# A nanobody against a CBS domain protein from Desulfuromonas

The surface covered by the nanobody, on a CBS domain-containing protein from Desulfuromonas, combines the side of a helix, the loop leading into it, and a nearby strand and turn. Structures and changes in binding all come from a prediction model's assessment of each interface, and none has been measured.

Target sequence: MDVSTCMRKTVVLAEPDCDFVCLLHKIAAPTPRLAYIVNKDRTLIGVVSARDLLKEVMPSYMNAHLARSISDGADYLKRQAEKARHRCARDIMVKKVISLHPHHQLLQADAIFAERGFNTLPVVDVDNKIIGEITRVDILVHLIGDPFTYNYDGVMDLSQ

Starting nanobody: QVQLVESGGGLVQAGGSLRLSCAASGRTLSLYTMAWFRQAPGKEREFVAAVNQNGRTKYADSVKGRFTISRDNAKNTVFLQMNSLKPEDTAVYYCAATPYSNLDLDEEDYDYWGQGTQVTVSS

Predicted starting complex, target first:
């Protein structure tokens, strides 16, 4: 049983010059995703998460003391967001990439998730072109063997 | 956990050849970029060669054309073929592994290391 049996073939792609707003649009879709940064030939060169975008605006090491030294938190965040708008995917992306191949065995692939604390990894072919992604949840759903057929509402609207 | 064990080191005359092996256990090598580093006495450890999961390779300039890195995923083993050996190739050679697929990684990016095997090139 290998990665090809569980991987998703729909992924979010972005070019290196996709700017902050472009990335936000791609990641903030109804289901938050990772954006895979690719060259024109779909060679994978980096990854951008919501956490990476937040680092451009919010101090990742902010403590309560540093936050109180800012006279107006909302104005500070607005100014940081304006600065971030000019950053591109090549500037924001994580360049050290861990990827899987479709023929990797699921148990061995899950060891990488556990070792590094990842929940999602890209799947690439022998030319390092992205062909999908796989999550630990995808592995679990595959191991159960059936899609859920319960009357289960996964999303509730609480704006009442 | 990956365990790496190097073998094939030894004494060889200048101009000779030697083939190093690195056997892995615990996980399949196909998940990792594999590399060789070396350290001569009194010097910092230096990059020699790497082969990533896709079979792409990188070599240090000092060994290009003389050394060939290869992997055999079925045997869970990585090799370093060293030809035209020089006395300056004398070092302890280390096998290393990382799940990153980048070839321009620093030694700090490698998670797993072997114990090393001595290569001595006599003039």
């Amino acid at each position: 049983m290998d990665v090809s049996t569980c991987m998703r073939k729909t992924v979010v792609l972005a070019e290196p010059d996709c700017d902050f707003v472009c990335l936000l649009h791609k990641i903030a879709a109804p289901t938050p995703r990772l954006a895979y940064i690719v060259n024109k030939d779909r060679t994978l060169i980096g990854v951008v998460s919501a956490r990476d975008l937040l680092k451009e605006v919010m101090p990742s090491y902010m403590n309560a003391h540093l936050a109180r030294s800012i006279s107006d938190g909302a104005d500070y965040l607005k100014r940081q967001a304006e600065k971030a708008r000019h950053r591109c995917a090549r500037d924001i992306m994580v360049k050290k990439v861990i990827s899987l191949h479709p023929h990797h065995q699921l148990l061995q692939a899950d060891a990488i998730f556990a070792e590094r604390g990842f929940n999602t990894l890209p799947v690439v072919d022998v030319d390092n072109k992205i062909i999908g992604e796989i999550t630990r949840v995808d592995i679990l759903v595959h191991l159960i063997g059936d899609p859920f057929t319960y009357n289960y509402d996964g999303v509730m609207d609480l704006s009442q | 956990q990956v365990q790496l064990v190097e073998s094939g080191g030894g004494l060889v005359q200048a101009g000779g050849s030697l083939r190093l092996s690195c056997a892995a256990s615990g996980r399949t090598l196909s998940l990792y970029t594999m590399a060789w580093f070396r350290q001569a006495p009194g010097k910092e450890r230096e990059f020699v060669a790497a082969v990533n999961q896709n079979g792409r390779t990188k070599y240090a300039d000092s060994v290009k054309g003389r050394f060939t890195i290869s992997r055999d995923n079925a045997k869970n083993t990585v090799f370093l073929q060293m030809n035209s050996l020089k006395p300056e190739d004398t070092a302890v050679y280390y096998c290393a592994a990382t799940p990153y697929s980048n070839l321009d990684l620093d030694e700090e990016d490698y998670d797993y290391w072997g114990q090393g095997t001595q290569v001595t090139v006599s003039s």

Numbering is sequential along each chain, with no antibody scheme applied. On the target, the loop includes K95 to H101 and H104, the helix runs through Q108 to R116, and the strand and turn span V124 to N128. Substitutions are always in the nanobody, and each mutant is compared with the baseline, the best design so far. The starting design has no reliably predicted position on the target.

## 1. R27H/P99H/D111N

R27H/P99H/D111N is disfavored by the calculation. It removes a charge from each of CDR1 and CDR3 and replaces a CDR3 proline. Neither design docks convincingly, so contacts cannot explain the difference.

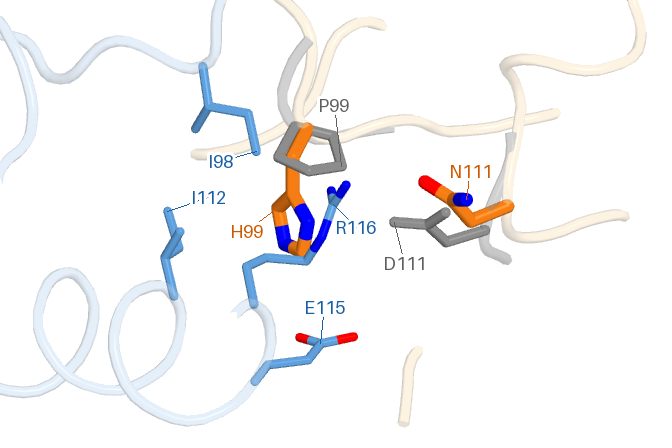
P99H and D111N near target I98, I112, E115 and R116, with old side chains gray, new ones orange and target residues blue. Throughout, dashed lines are the polar contacts of just the one model drawn; the description keeps to bonds found in a majority of the models.

## 2. Y100R

Y100R is predicted to be deleterious. This isolated change suggests that CDR3 does better with an aromatic ring here than with a flexible cation, though without a dependable pose the reason is unclear.

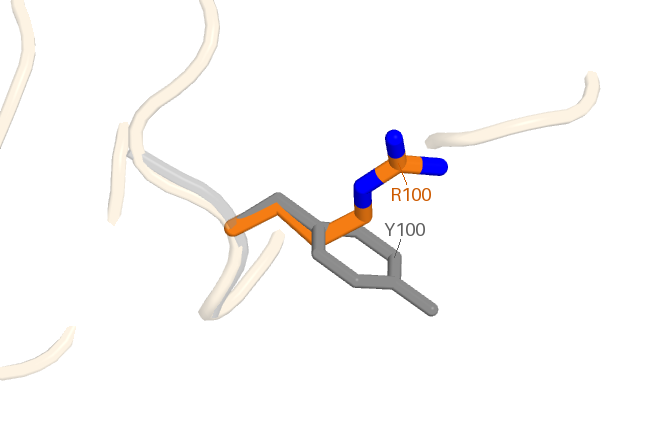
Y100R, with the old binder laid onto the new pose and no target residue close enough to draw.

## 3. Q53N

With Q53N, predicted binding is stronger, and a defined pose emerges. In CDR2, N53 hydrogen-bonds to the target's S99 backbone and H101 side chain and rests against H104. Being one methylene shorter probably puts the amide at the right reach for this loop. The mutant becomes the baseline.

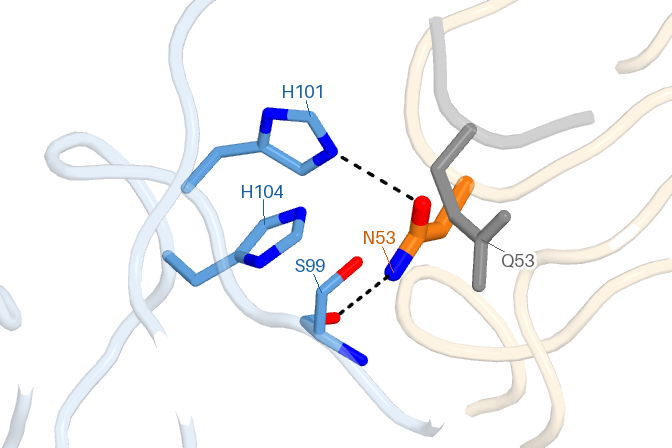
Q53N with target S99, H101 and H104.

## 4. R27F/Y32S/P99R

R27F/Y32S/P99R is expected to hurt badly, and the pose becomes uncertain. In the baseline, CDR1 holds target E115 through a salt bridge from R27 and a hydrogen bond from Y32, while P99 lies against target I98 and R116. The mutant removes both partners of E115 and could bring a positive charge beside R116. Any of these may contribute.

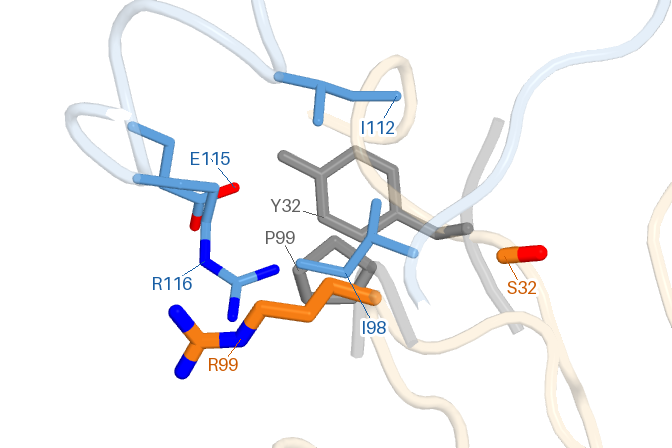
P99R and Y32S with target I98, I112, E115 and R116.

## 5. L31F/Y100G/D109E

Predicted binding is much weaker for L31F/Y100G/D109E, which no longer settles on the target. L31 in CDR1 had nestled among target H104, Q108, A109 and I112, where a ring may be too bulky. Glycine gives up the side chain with which Y100 covered target K96 to I98 and hydrogen-bonded to R116. D109E keeps its charge but could displace the salt bridge to target K96.

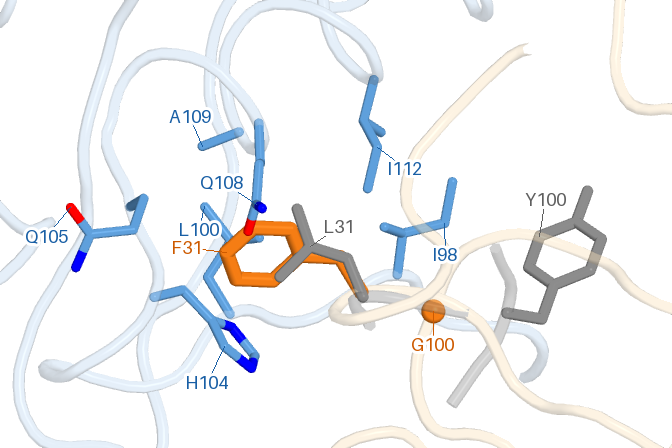
L31F and Y100G laid onto the earlier pose, near target I98, H104, Q108, A109 and I112.

## 6. L31F/N54G/S101L

The calculation strongly disfavors L31F/N54G/S101L, again leaving no trustworthy pose. N54 had contacted target H101 and hydrogen-bonded to the V126 backbone. The nanobody's S101 had paired backbones with target V97 and hydrogen-bonded to S99, and leucine has no hydroxyl to offer there. The recurrence of L31F makes it suspect, but it is never tested alone.

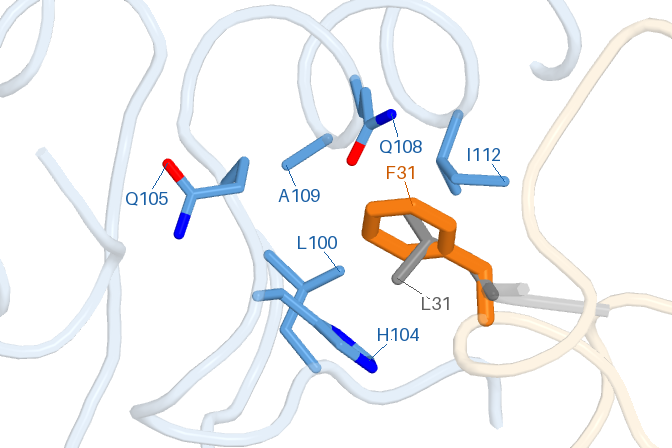
L31F among target L100, H104, Q105, Q108, A109 and I112.

## 7. T28H/L31I/P99F

T28H/L31I/P99F is predicted to be beneficial and is carried forward. F99 keeps proline's contacts with target I98 and R116 and extends to I112 and E115, plausibly covering more nonpolar surface between loop and helix. H28 adds a hydrogen bond to target Q108, while I31 touches a smaller patch than leucine did, at Q108 and I112.

Elsewhere, the backbones of nanobody Q1 and S30 gain hydrogen bonds to target E115 and H104, respectively. Y32 loses its bond to E115, but the nanobody's D111 no longer sits close to that like charge. The credit cannot be divided among the substitutions.

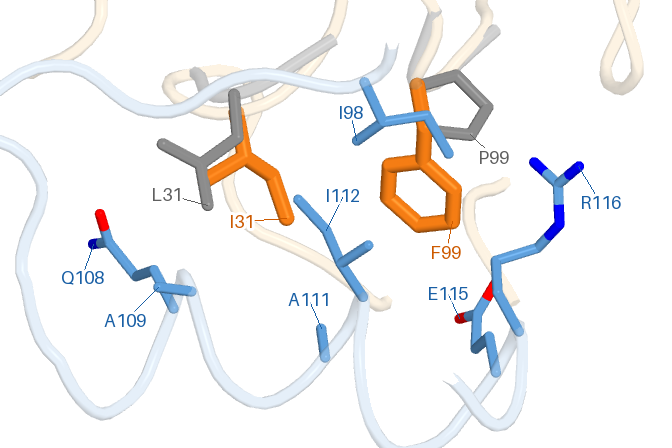
L31I and P99F with target I98, Q108, I112, E115 and R116.

## 8. N102A/D109F/Y112F

N102A/D109F/Y112F is predicted to be severely deleterious, and the docking becomes unreliable. Each substitution strips a polar group from CDR3. N102 had hydrogen-bonded to the target backbone at K95 and V97, D109 had formed a salt bridge with K96, and Y112 had hydrogen-bonded to E115. Nonpolar side chains cannot replace these interactions, which likely explains the loss.

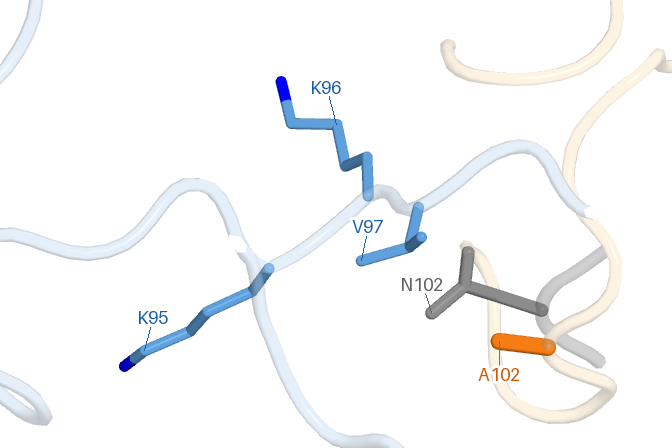
N102A beside target K95, K96 and V97.

## 9. R27I/L105I/Y112R

Predicted binding weakens with R27I/L105I/Y112R. I27 loses arginine's contact with target A111 and its salt bridge to E115, while I105 touches target K96 as leucine did. R112 forms its own salt bridge to E115, but the nanobody's D111 moves near that acid and the Q1 bond disappears. Supplying the positive charge from CDR3 apparently does not make up for these changes.

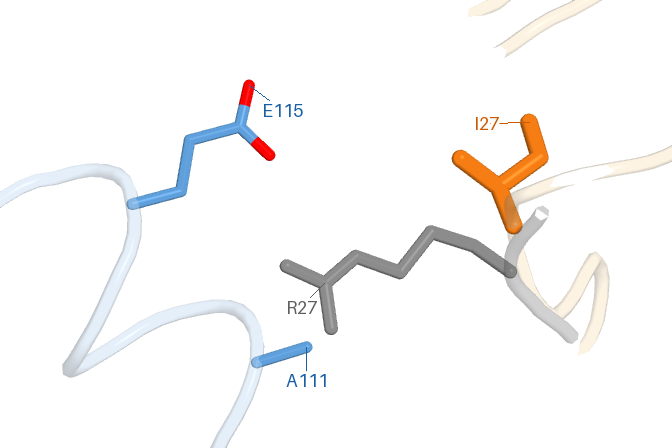
R27I with target A111 and E115.

## 10. R56Y/S101Y/L105Q

R56Y/S101Y/L105Q is strongly disfavored, and no firm pose remains. R56 had hydrogen-bonded to the target V126 backbone, and L105 had leaned on K96. Tyrosine at 101 is a plausible culprit, since a large ring could obstruct the close backbone pairing with target V97, but the other changes may matter too.

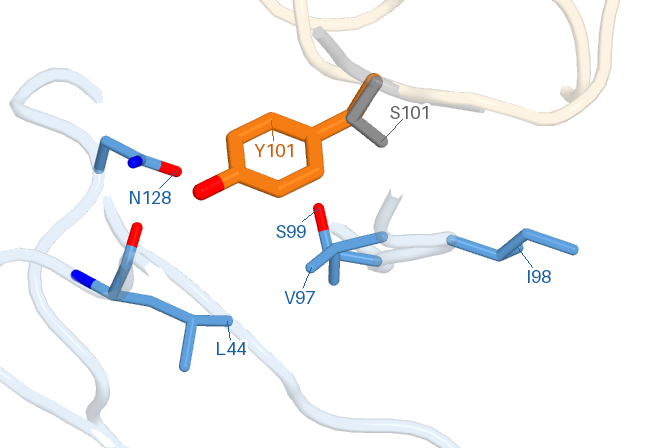
S101Y laid onto the earlier pose, near target L44, V97, I98, S99 and N128.

## 11. N102Q

N102Q is expected to hurt. Glutamine keeps the hydrogen bonds to the target backbone at K95 and V97, retains contact with K96, and adds contact with V97. The contacts therefore do not explain the result, although the longer side chain may pay a price in flexibility or strain.

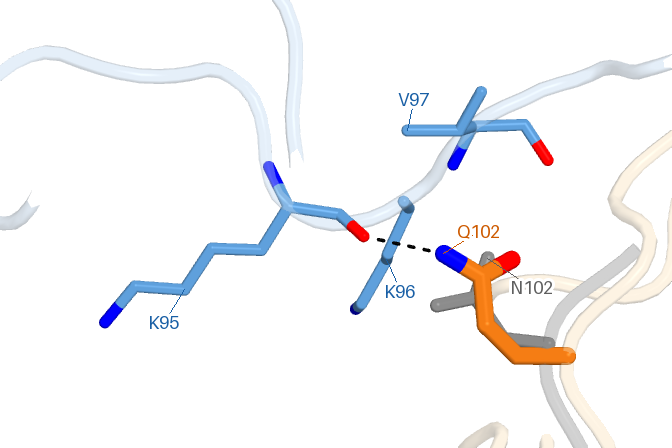
N102Q with target K95, K96 and V97.

## 12. K58N/S101T/Y112R

The calculation favors K58N/S101T/Y112R, making it the new baseline. T101 preserves the backbone pairing with target V97 and the hydrogen bond to S99. It trades a bond to the S99 backbone for one to the V97 backbone and now sits snugly against S99.

Position 58 makes no lasting contact with either side chain. R112 gives up tyrosine's bond to target E115 without forming a salt bridge this time, and R56 loses its bond to target V126. Threonine, a hydroxyl with a little added bulk, is the likeliest source of the gain, though it is not isolated.

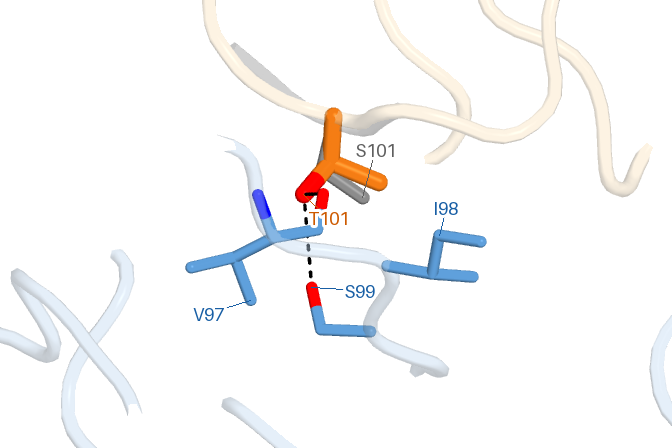
S101T with target V97, I98 and S99.

## 13. R27W/H28F/N54W

For R27W/H28F/N54W, predicted binding is weaker. F28 spreads from target Q108 onto L107 and A111. W54 drops asparagine's hydrogen bond to target H101 but covers H101 and V124 to V126, bonding to the backbone at V124 and D125. R56 gains a bond to target V126 and a salt bridge with D127, and an N53 backbone bond shifts from target H104 to H101. W27, however, makes no persistent contact, and losing the salt bridge to target E115 may outweigh these additions.

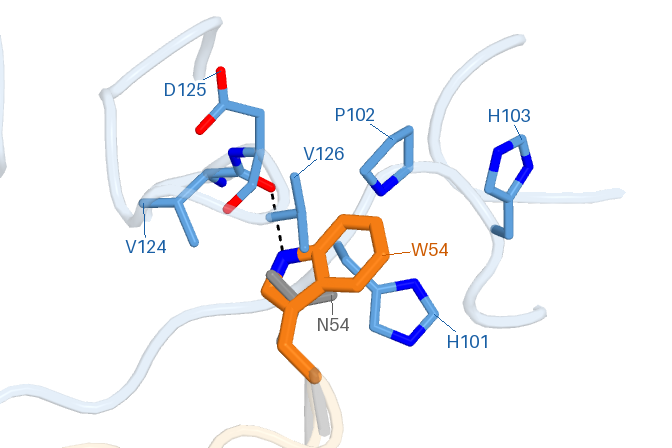
N54W with target H101, V124, D125 and V126.

## 14. R56S

R56S is predicted to be neutral and is not retained. This CDR2 arginine only grazes target V126 to N128, and serine makes no stable contact. N54 also loses its bond to the target D125 backbone, so neither interaction seems to contribute much.

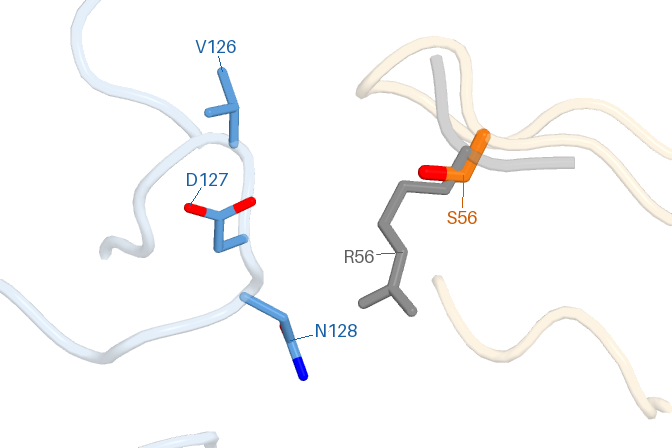
R56S near target V126, D127 and N128.

## 15. D106E

Predicted binding is essentially unchanged by D106E, and the baseline stands. The CDR3 aspartate only brushes target K96, and glutamate does not engage it, consistent with a peripheral position.

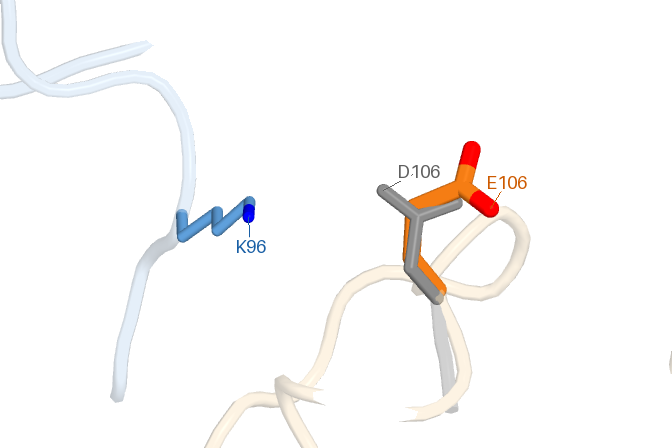
D106E near target K96.

## 16. R27E/Y100N/D106S

R27E/Y100N/D106S is expected to hurt greatly, and the model cannot place it reliably. R27E puts an acid where a base had paired with target E115, and Y100N removes the ring lying along target K96 to I98. Both seem likelier causes than the change at peripheral D106.

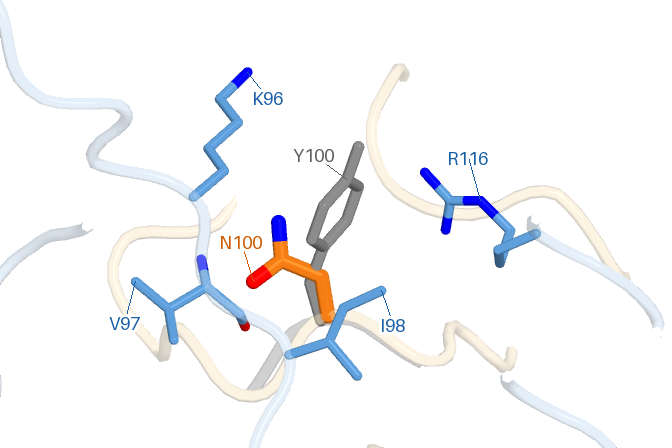
Y100N laid onto the earlier pose, near target K96, V97, I98 and R116.

## 17. F99I/N102Y/L105F

Predicted binding is far weaker with F99I/N102Y/L105F, and the pose is again unresolved. Isoleucine may not span target I98, I112, E115 and R116 as F99 did. Tyrosine removes the amide that gripped the target backbone at K95 and V97, and F105 adds bulk where leucine met K96. Their separate effects are unknown.

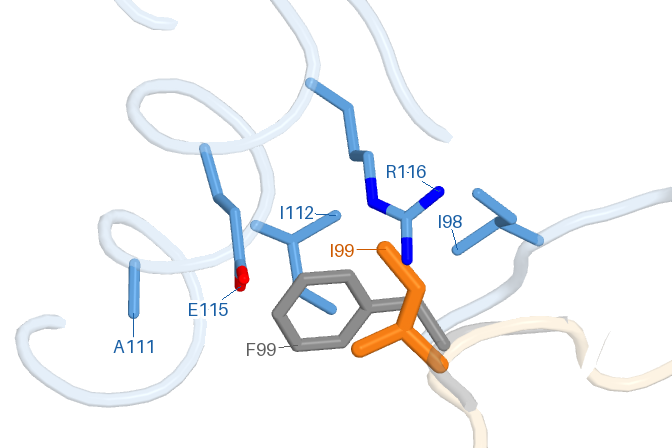
F99I with target I98, A111, I112, E115 and R116.

## 18. N54I/R56S/D106E

N54I/R56S/D106E is expected to help and is adopted. I54 exchanges hydrogen bonds to target H101 and the D125 backbone for close contact with H101, V124, V126 and N128, and I31 gains contact with target A109. S56 only skims target V126, and E106 has no lasting partner. Since R56S and D106E were each neutral on this same baseline, N54I probably drives the gain by matching an aliphatic side chain to the target's valines.

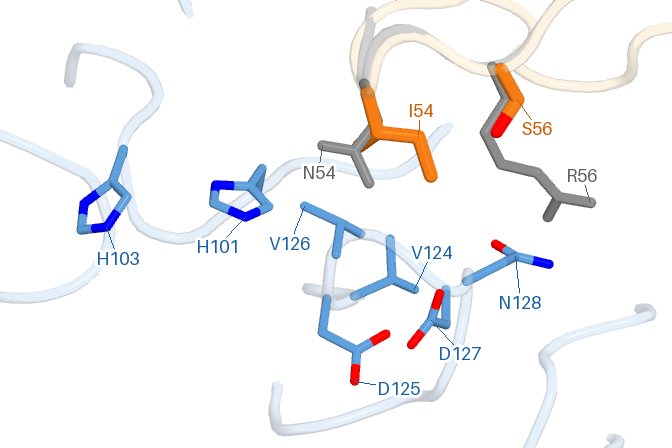
N54I and R56S with target H101, V124, D125, V126, D127 and N128.

## The final design and what the target wants

The best design carries T28H/L31I/Q53N/N54I/R56S/K58N/P99F/S101T/D106E/Y112R. Its predicted binding is much stronger than that of the starting nanobody, and its interface is modelled with confidence.

Final nanobody: QVQLVESGGGLVQAGGSLRLSCAASGRHLSIYTMAWFRQAPGKEREFVAAVNNIGSTNYADSVKGRFTISRDNAKNTVFLQMNSLKPEDTAVYYCAATFYTNLDLEEEDYDRWGQGTQVTVSS

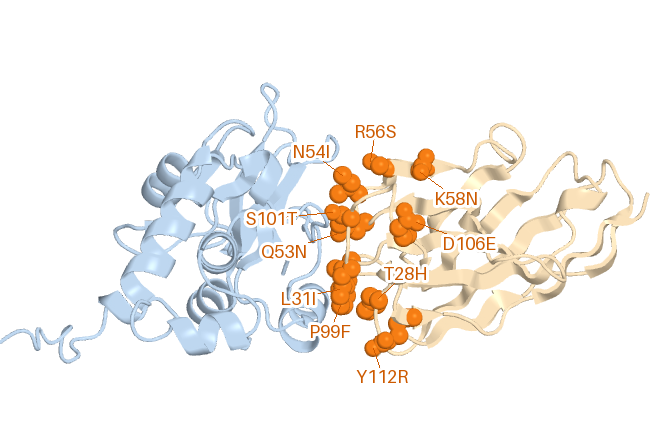
The final complex, with the target pale blue, the nanobody pale orange and side chains that differ from the start as orange spheres.

Along the target's loop, the predictions favor compact polar side chains that can reach its backbone. Nanobody N53 binds at S99, T101 at V97 and S99, and N102 at K95 and V97. Length matters, as asparagine outperforms glutamine in direct comparisons at both 53 and 102. The nanobody's Y100 covers target K96 and I98, and D109 supplies an acid for K96.

On the helix, the favored arrangement has nanobody R27 paired with target E115, H28 and S30 meeting Q108, an aliphatic I31 against A109 and I112, and an aromatic F99 bridging from I98 to the helix. Toward the strand, a branched hydrophobe at 54 suits target V124 and V126. Nanobody positions 56, 58 and 106 appear to contribute little directly.

The predictions argue against replacing R27 or Y100, putting phenylalanine at 31, placing large side chains at 101, or giving up the short amide at 102. Apart from Y100R and N102Q, these warnings rest on combined substitutions and are correspondingly less certain.